Scientist: The target is an HTH luxR-type domain-containing protein from leotiomyceta: MAPHDSATRAQVVALKVFGASNEDIEQQTGIKARTVNSIYDRAIQRGFNPYAEHPIVYNIHVEDAPRSGRP

The starting binder is a nanobody, numbered sequentially along its chain: QVQLQESGGGLVQAGGSLRLSCAVSGSIFSLNIMDWYRQAPGKQRELVASLRGNGDTYYADSVKGRFTITRDNAKNTVYLQMNSLKPEDTAVYYCHALVLLNISGLRYEEYWGQGTQVTVSS

Structure prediction before any mutation:
Amino acid sequence: MAPHDSATRAQVVALKVFGASNEDIEQQTGIKARTVNSIYDRAIQRGFNPYAEHPIVYNIHVEDAPRSGRP
Amino acid sequence: QVQLQESGGGLVQAGGSLRLSCAVSGSIFSLNIMDWYRQAPGKQRELVASLRGNGDTYYADSVKGRFTITRDNAKNTVYLQMNSLKPEDTAVYYCHALVLLNISGLRYEEYWGQGTQVTVSS
Repeated sequence: MAPHDSATRAQVVALKVFGASNEDIEQQTGIKARTVNSIYDRAIQRGFNPYAEHPIVYNIHVEDAPRSGRP
Repeated sequence: QVQLQESGGGLVQAGGSLRLSCAVSGSIFSLNIMDWYRQAPGKQRELVASLRGNGDTYYADSVKGRFTITRDNAKNTVYLQMNSLKPEDTAVYYCHALVLLNISGLRYEEYWGQGTQVTVSS
């Protein structure tokens, strides 16, 4: 079982935007506090806009890294 | 029920300062996003400043260095300190909040104030 899935990563991003501490996010999700920042930063790099009027987390923001080959 | 009430707007000469207040009724100072928007006549509403629950701030380029968003949790109030005001800052300023209702379900509610007019004369 993967340590966390995309739905759990979306929860991490949303909780960060609303101001939850990394420790509270770990308690809620099981994702280690030091991993929270990398999930959030990667969502930003992939186009998540935390300053949108409605900051919606889409799957592309939090999905696993794309495979190197083409499907 | 959460309600947002702006105050502190008015007429001011260019170069002057105003401090807007947004009084929040209800308990929302745990997990939330607090913003100031503005809308000039004939223009779309634009984000001016944002304060995240973790203390992170954002400012539109047009106001950066002149405006400061802050909050006072004891008074349930968010402020926008506006310095070095210019005629182009003339607008209705709105307080805006997103308040997280449920951590596990990621549900939130959106609230808007009724707005306060800021007019900057040359």

How does it sit?

Colleague: All structures and binding effects here are computed, not measured. The binder's L31, I33, L98, L100 and Y108 gather around target F18, at the end of a helix, and its N32 makes a backbone hydrogen bond there. Binder I103 and L106 lie along that helix. On a neighbouring target loop, Y51 meets binder R52 and Y58, E53 forms a salt bridge with binder R45, and H54 hydrogen-bonds to binder E110.

Scientist: What does the replacement N54→A, in CDR2, do?

Colleague: It ranks better and becomes the working design. Asparagine and alanine both only graze target G19, so the contacts don't explain the gain.

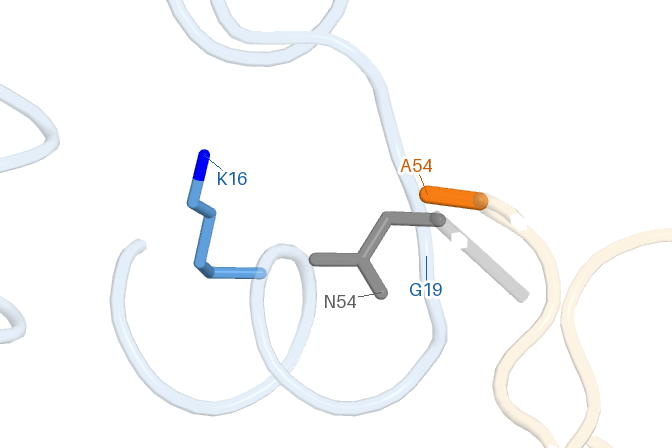
N54→A near target K16 and G19, with the old side chain gray, the new one orange and target residues blue. Dashes in these pictures mark polar contacts in a single prediction; the discussion ignores those that don't recur across predictions.

Scientist: And L31→I in CDR1 with Y58→F in CDR2?

Colleague: The pair ranks far worse. Residue 31 still rests against target F18, G19 and A20, and residue 58 against target Y51, though binder L47 loses Y51. Earlier branching or the missing hydroxyl could be responsible.

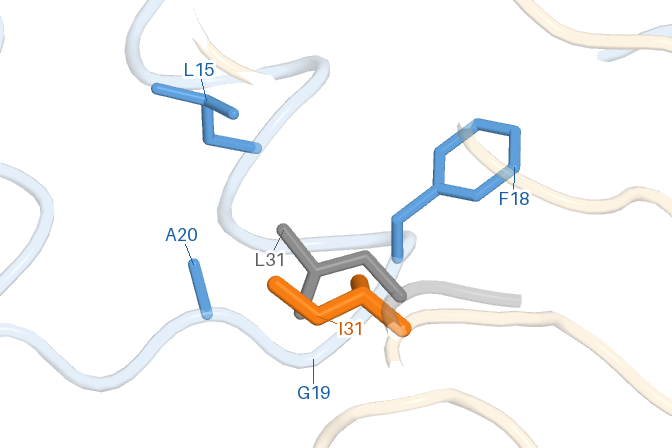
L31→I beside target L15, F18, G19 and A20.

Scientist: What about S104→M and E110→K in CDR3?

Colleague: They score far below the working design, with no reliable placement of the binder. S104 had a backbone hydrogen bond with target Q11, and E110 bonded to target H54. Lysine might seem to suit target E53 nearby, but perhaps the histidine bond matters more.

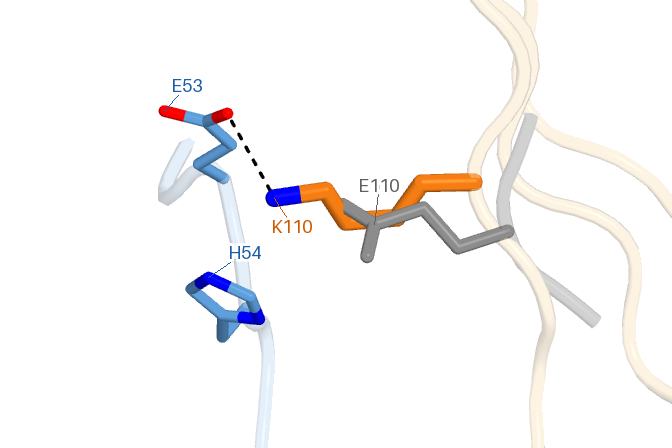
E110→K near target E53 and H54.

Scientist: Suppose the step is G53→S with I103→V.

Colleague: It ranks about level, so neither is kept. Serine, like glycine, skims target F18 and G19, while valine trades target Q28 for Q11 and L15. Binder R52 gains a hydrogen bond to the target's V17 backbone, but binder N32 and S104 lose theirs, possibly an even exchange.

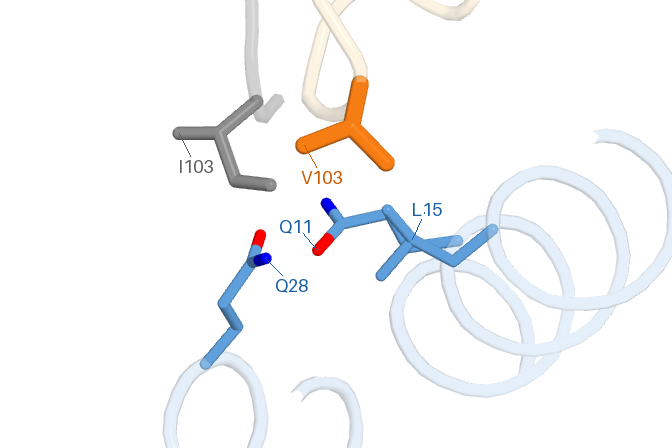
I103→V with target Q11, L15 and Q28, the old binder overlaid on the new pose.

Scientist: How does I33→W fare in CDR1?

Colleague: It is predicted to be very harmful. Isoleucine fits against target V17 and F18, whereas tryptophan leaves the pose uncertain, probably because its double ring is too bulky there.

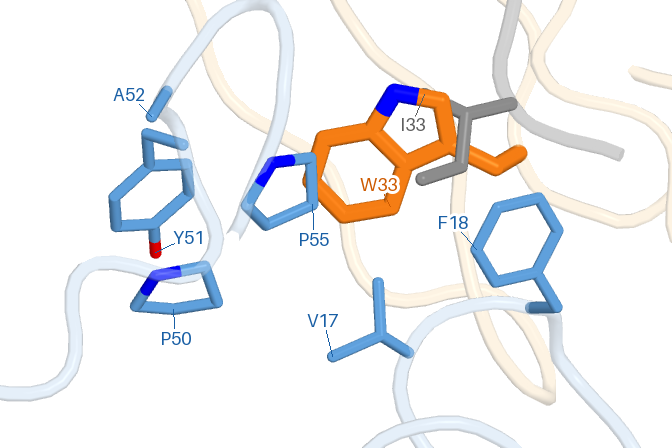
I33→W among target V17, F18, P50, Y51, A52 and P55.

Scientist: Take G105→L, Y108→T and E110→R together.

Colleague: That is far inferior by the score, and no dependable complex emerges. The step adds bulk near target A14 and L15, removes a ring from target F18, and reverses the charge beside target H54. Any of these could be the cause.

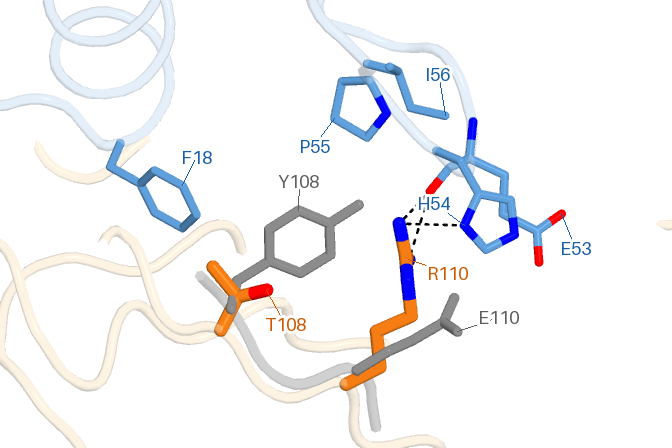
E110→R and Y108→T near target F18, E53, H54, P55 and I56.

Scientist: And N32→Y alone?

Colleague: It is predicted to weaken binding greatly. The backbone hydrogen bond to target F18 gives way to a faint touch, and binder S104 loses its bond to target Q11. The large ring may displace the loop.

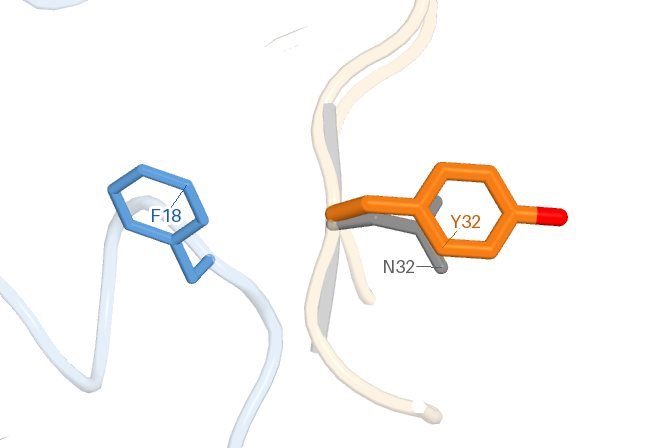
N32→Y beside target F18.

Scientist: What happens with I103→V and S104→E?

Colleague: This scores above the working design and replaces it. Valine again moves from target Q28 to Q11 and L15, while glutamate only brushes Q11, without serine's bond. Binder G53 takes over from N32 in bonding to the target's F18 backbone, binder R52 bonds to target V17, and binder L106 reaches target A14. The gain may lie in this resettling, but neither replacement is isolated.

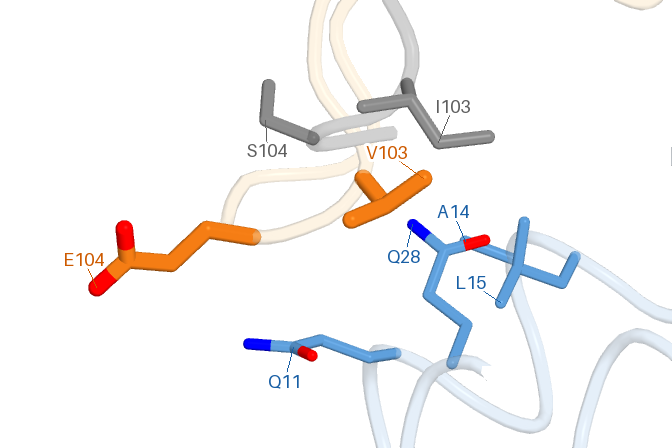
I103→V and S104→E with target Q11, A14, L15 and Q28, the old binder overlaid on the new pose.

Scientist: What about G53→S by itself now?

Colleague: It is predicted to be harmless but no help, so glycine stays. The backbone bond to target F18 fades and binder L106 leaves target P55, apparently at little cost.

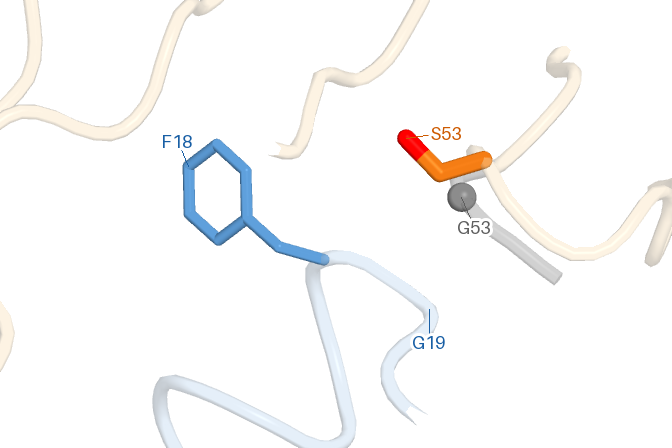
G53→S beside target F18 and G19.

Scientist: How about Y58→L, L98→Y and L100→F?

Colleague: They rank much worse, leaving the binder without a convincing position. Target Y51 loses its aromatic partner, and larger rings replace the leucines against target F18. Crowding is plausible, though unproven.

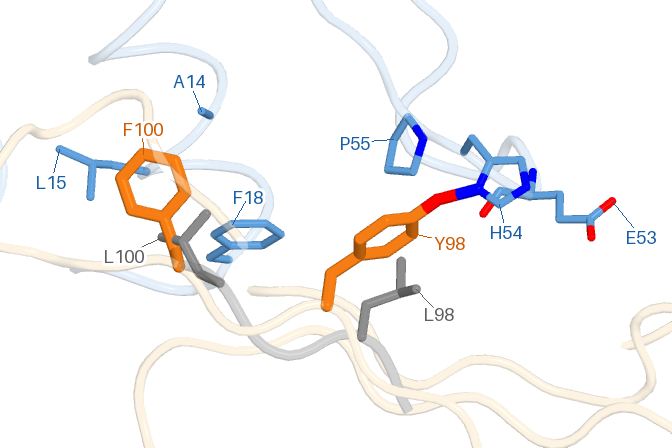
L98→Y and L100→F near target A14, L15, F18, E53, H54 and P55.

Scientist: And Y58→N on its own?

Colleague: The score falls far below the working design's. Asparagine still meets target Y51, but binder R52 and G53 lose their bonds to the target backbone at V17 and F18. Tyrosine's broad side chain may help hold CDR2 in place.

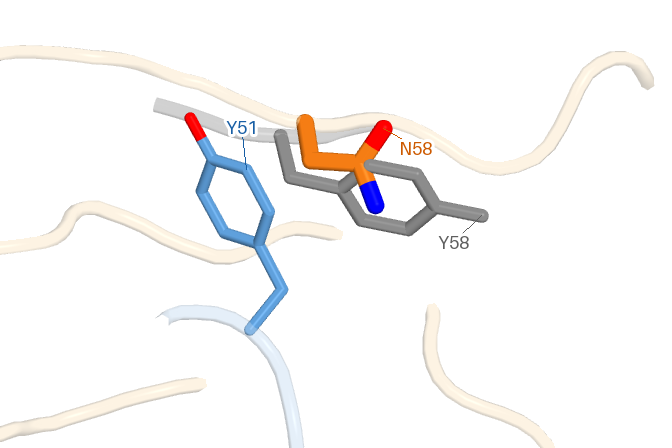
Y58→N beside target Y51, the old binder overlaid on the new pose.

Scientist: What comes of L98→A with Y108→F?

Colleague: They are predicted to weaken binding sharply, and the pose becomes unreliable. Alanine removes much of leucine's surface against target F18 and P55. Y108 lies against target F18, H54 and P55 and hydrogen-bonds to the P55 backbone, which phenylalanine's side chain cannot do. Either loss may matter.

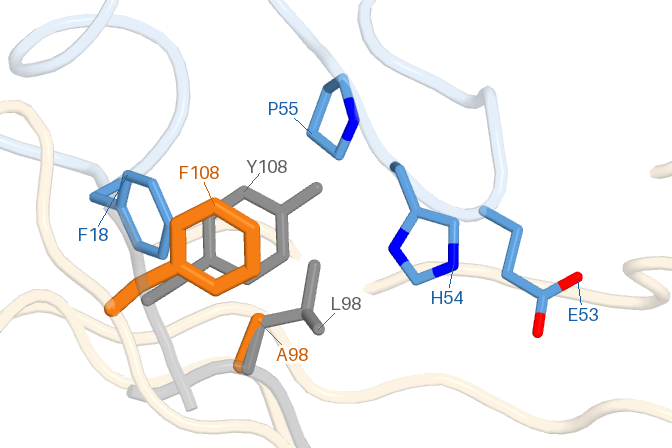
Y108→F and L98→A near target F18, E53, H54 and P55.

Scientist: Does D56→S in CDR2 change anything?

Colleague: The ranking is essentially unchanged, and aspartate stays. Neither residue has a lasting contact with the target, which probably explains it.

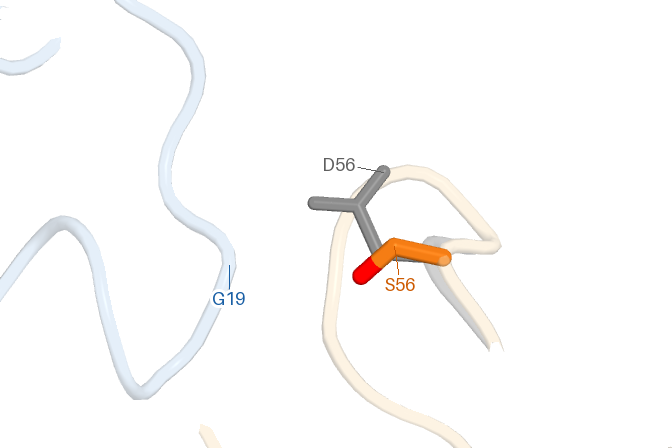
D56→S with target G19.

Scientist: And V103→W?

Colleague: It scores about the same, so valine remains. Tryptophan spreads over target L15, A20, D24 and Q28 and makes a backbone bond with Q11, but binder L106 loses target A14 and F18. The F18 backbone bond passes from binder G53 back to N32. There seems to be room for bulk here, without net benefit.

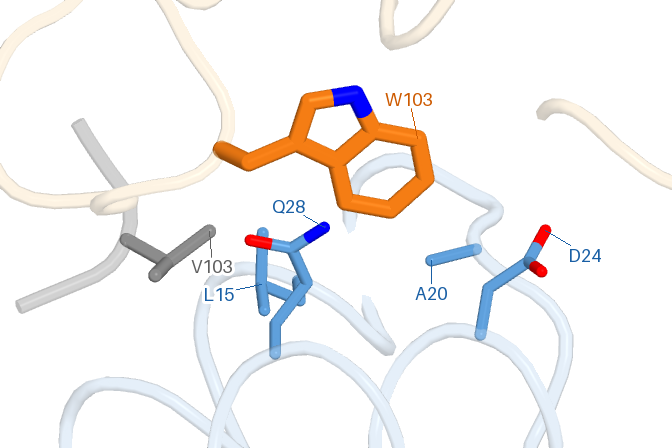
V103→W with target L15, A20, D24 and Q28, the old binder overlaid on the new pose.

Scientist: What of N32→V, G53→S and E110→D?

Colleague: The combination is much inferior by the score. Residue 32 still grazes target F18 and aspartate keeps the bond to target H54, but residue 53 loses its F18 bond. Binder L106 slides from target A14, F18 and P55 to A10 and Q11. Since G53→S alone is neutral, suspicion falls on the other two.

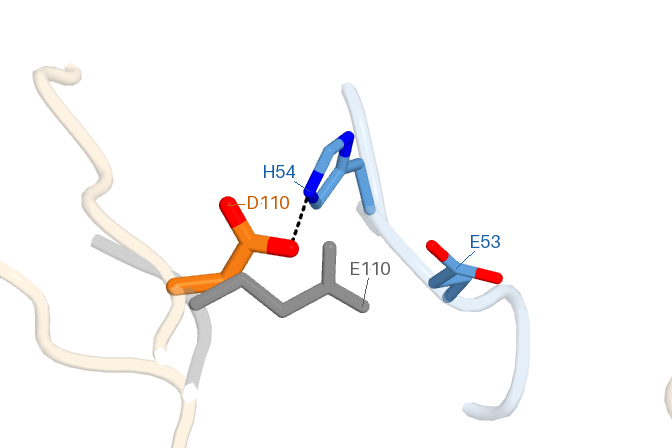
E110→D beside target E53 and H54.

Scientist: Consider L31→M, N32→L and L98→R.

Colleague: These are predicted to be very harmful, yielding no trustworthy pose. All three positions border target F18. Arginine puts a charge where leucine meets nonpolar F18 and P55, a likely cost, though the CDR1 replacements may contribute.

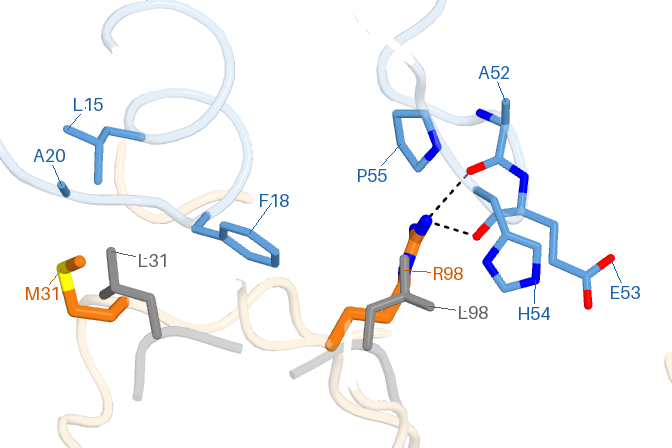
L98→R and L31→M near target L15, F18, A20, A52, E53, H54 and P55.

Scientist: And I33→V, Y58→R and Y108→S?

Colleague: They rank far worse, and the binder's placement is doubtful. Two side chains against target F18 shrink, and target Y51 loses its partner ring, so lost packing is a reasonable guess.

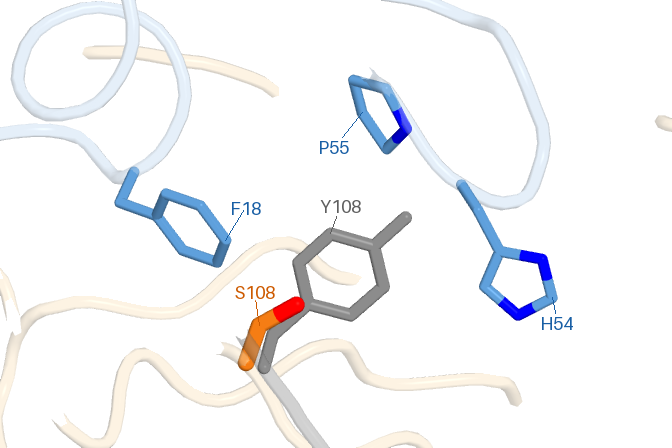
Y108→S near target F18, H54 and P55.

Scientist: How do G53→S, A54→D and N102→S fare?

Colleague: Together they are superior by the score and become the working design. Residues 53 and 54 keep their backbone bonds to target F18 and G19, and both now nestle against G19. Residue 102 stays clear of the target, while binder I33 gains target V17 and binder V103 gains A14. A snugger CDR2 may explain it, but no single replacement can be credited.

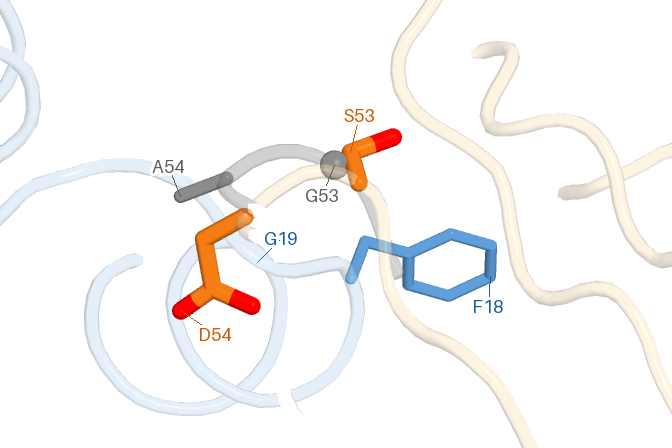
G53→S and A54→D beside target F18 and G19.

Scientist: What about N32→P with E110→D?

Colleague: That scores far below the working design, which stands. Proline loses the light touch on target F18, and binder S53 and D54 lose their backbone bonds, although aspartate still bonds to target H54. Proline may distort CDR1 and unsettle CDR2, but the shorter acid could also contribute.

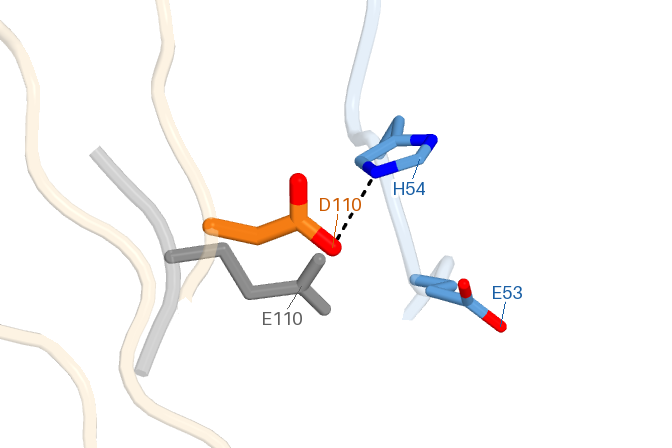
E110→D near target E53 and H54.

Scientist: Which design is best overall?

Colleague: The one carrying G53→S, N54→D, N102→S, I103→V and S104→E relative to the start. It ranks far better than the starting design, with a confidently predicted interface: QVQLQESGGGLVQAGGSLRLSCAVSGSIFSLNIMDWYRQAPGKQRELVASLRSDGDTYYADSVKGRFTITRDNAKNTVYLQMNSLKPEDTAVYYCHALVLLSVEGLRYEEYWGQGTQVTVSS

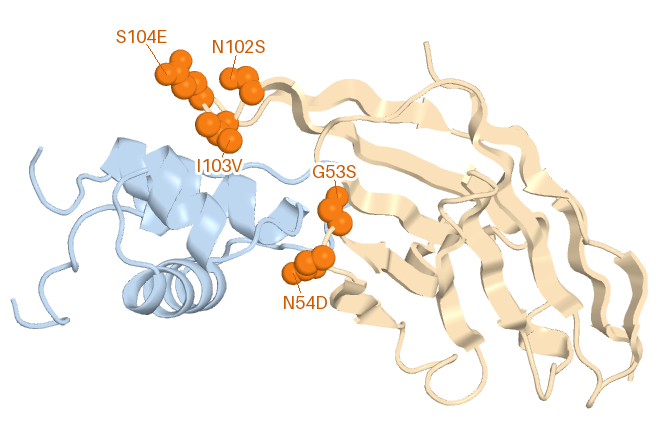
The whole final complex, target pale blue and binder pale orange, with side chains that differ from the start as orange spheres.

Scientist: So what does this target want from a binder?

Colleague: The predictions favor a fitted nonpolar surround for target F18, made of binder L31, I33, L98, L100, L106 and Y108, with that tyrosine also bonding to the target's P55 backbone. They favor small residues at binder 53 and 54, bonding to the target backbone at F18 and G19, and binder R52 reaching the backbone at V17 and P50. Target Y51 suits tyrosine at binder 58, target E53 pairs with binder R45, and target H54 suits binder E110 despite the neighbouring negative charge. Binder 56 tolerates serine, and 103 takes small or large hydrophobic side chains.

They disfavor tryptophan at binder 33, tyrosine at 32 and asparagine at 58. Every other step altering binder 31, 32, 33, 58, 98, 100, 108 or 110 also ranks far worse, though those replacements come in groups, so the individual blame is uncertain.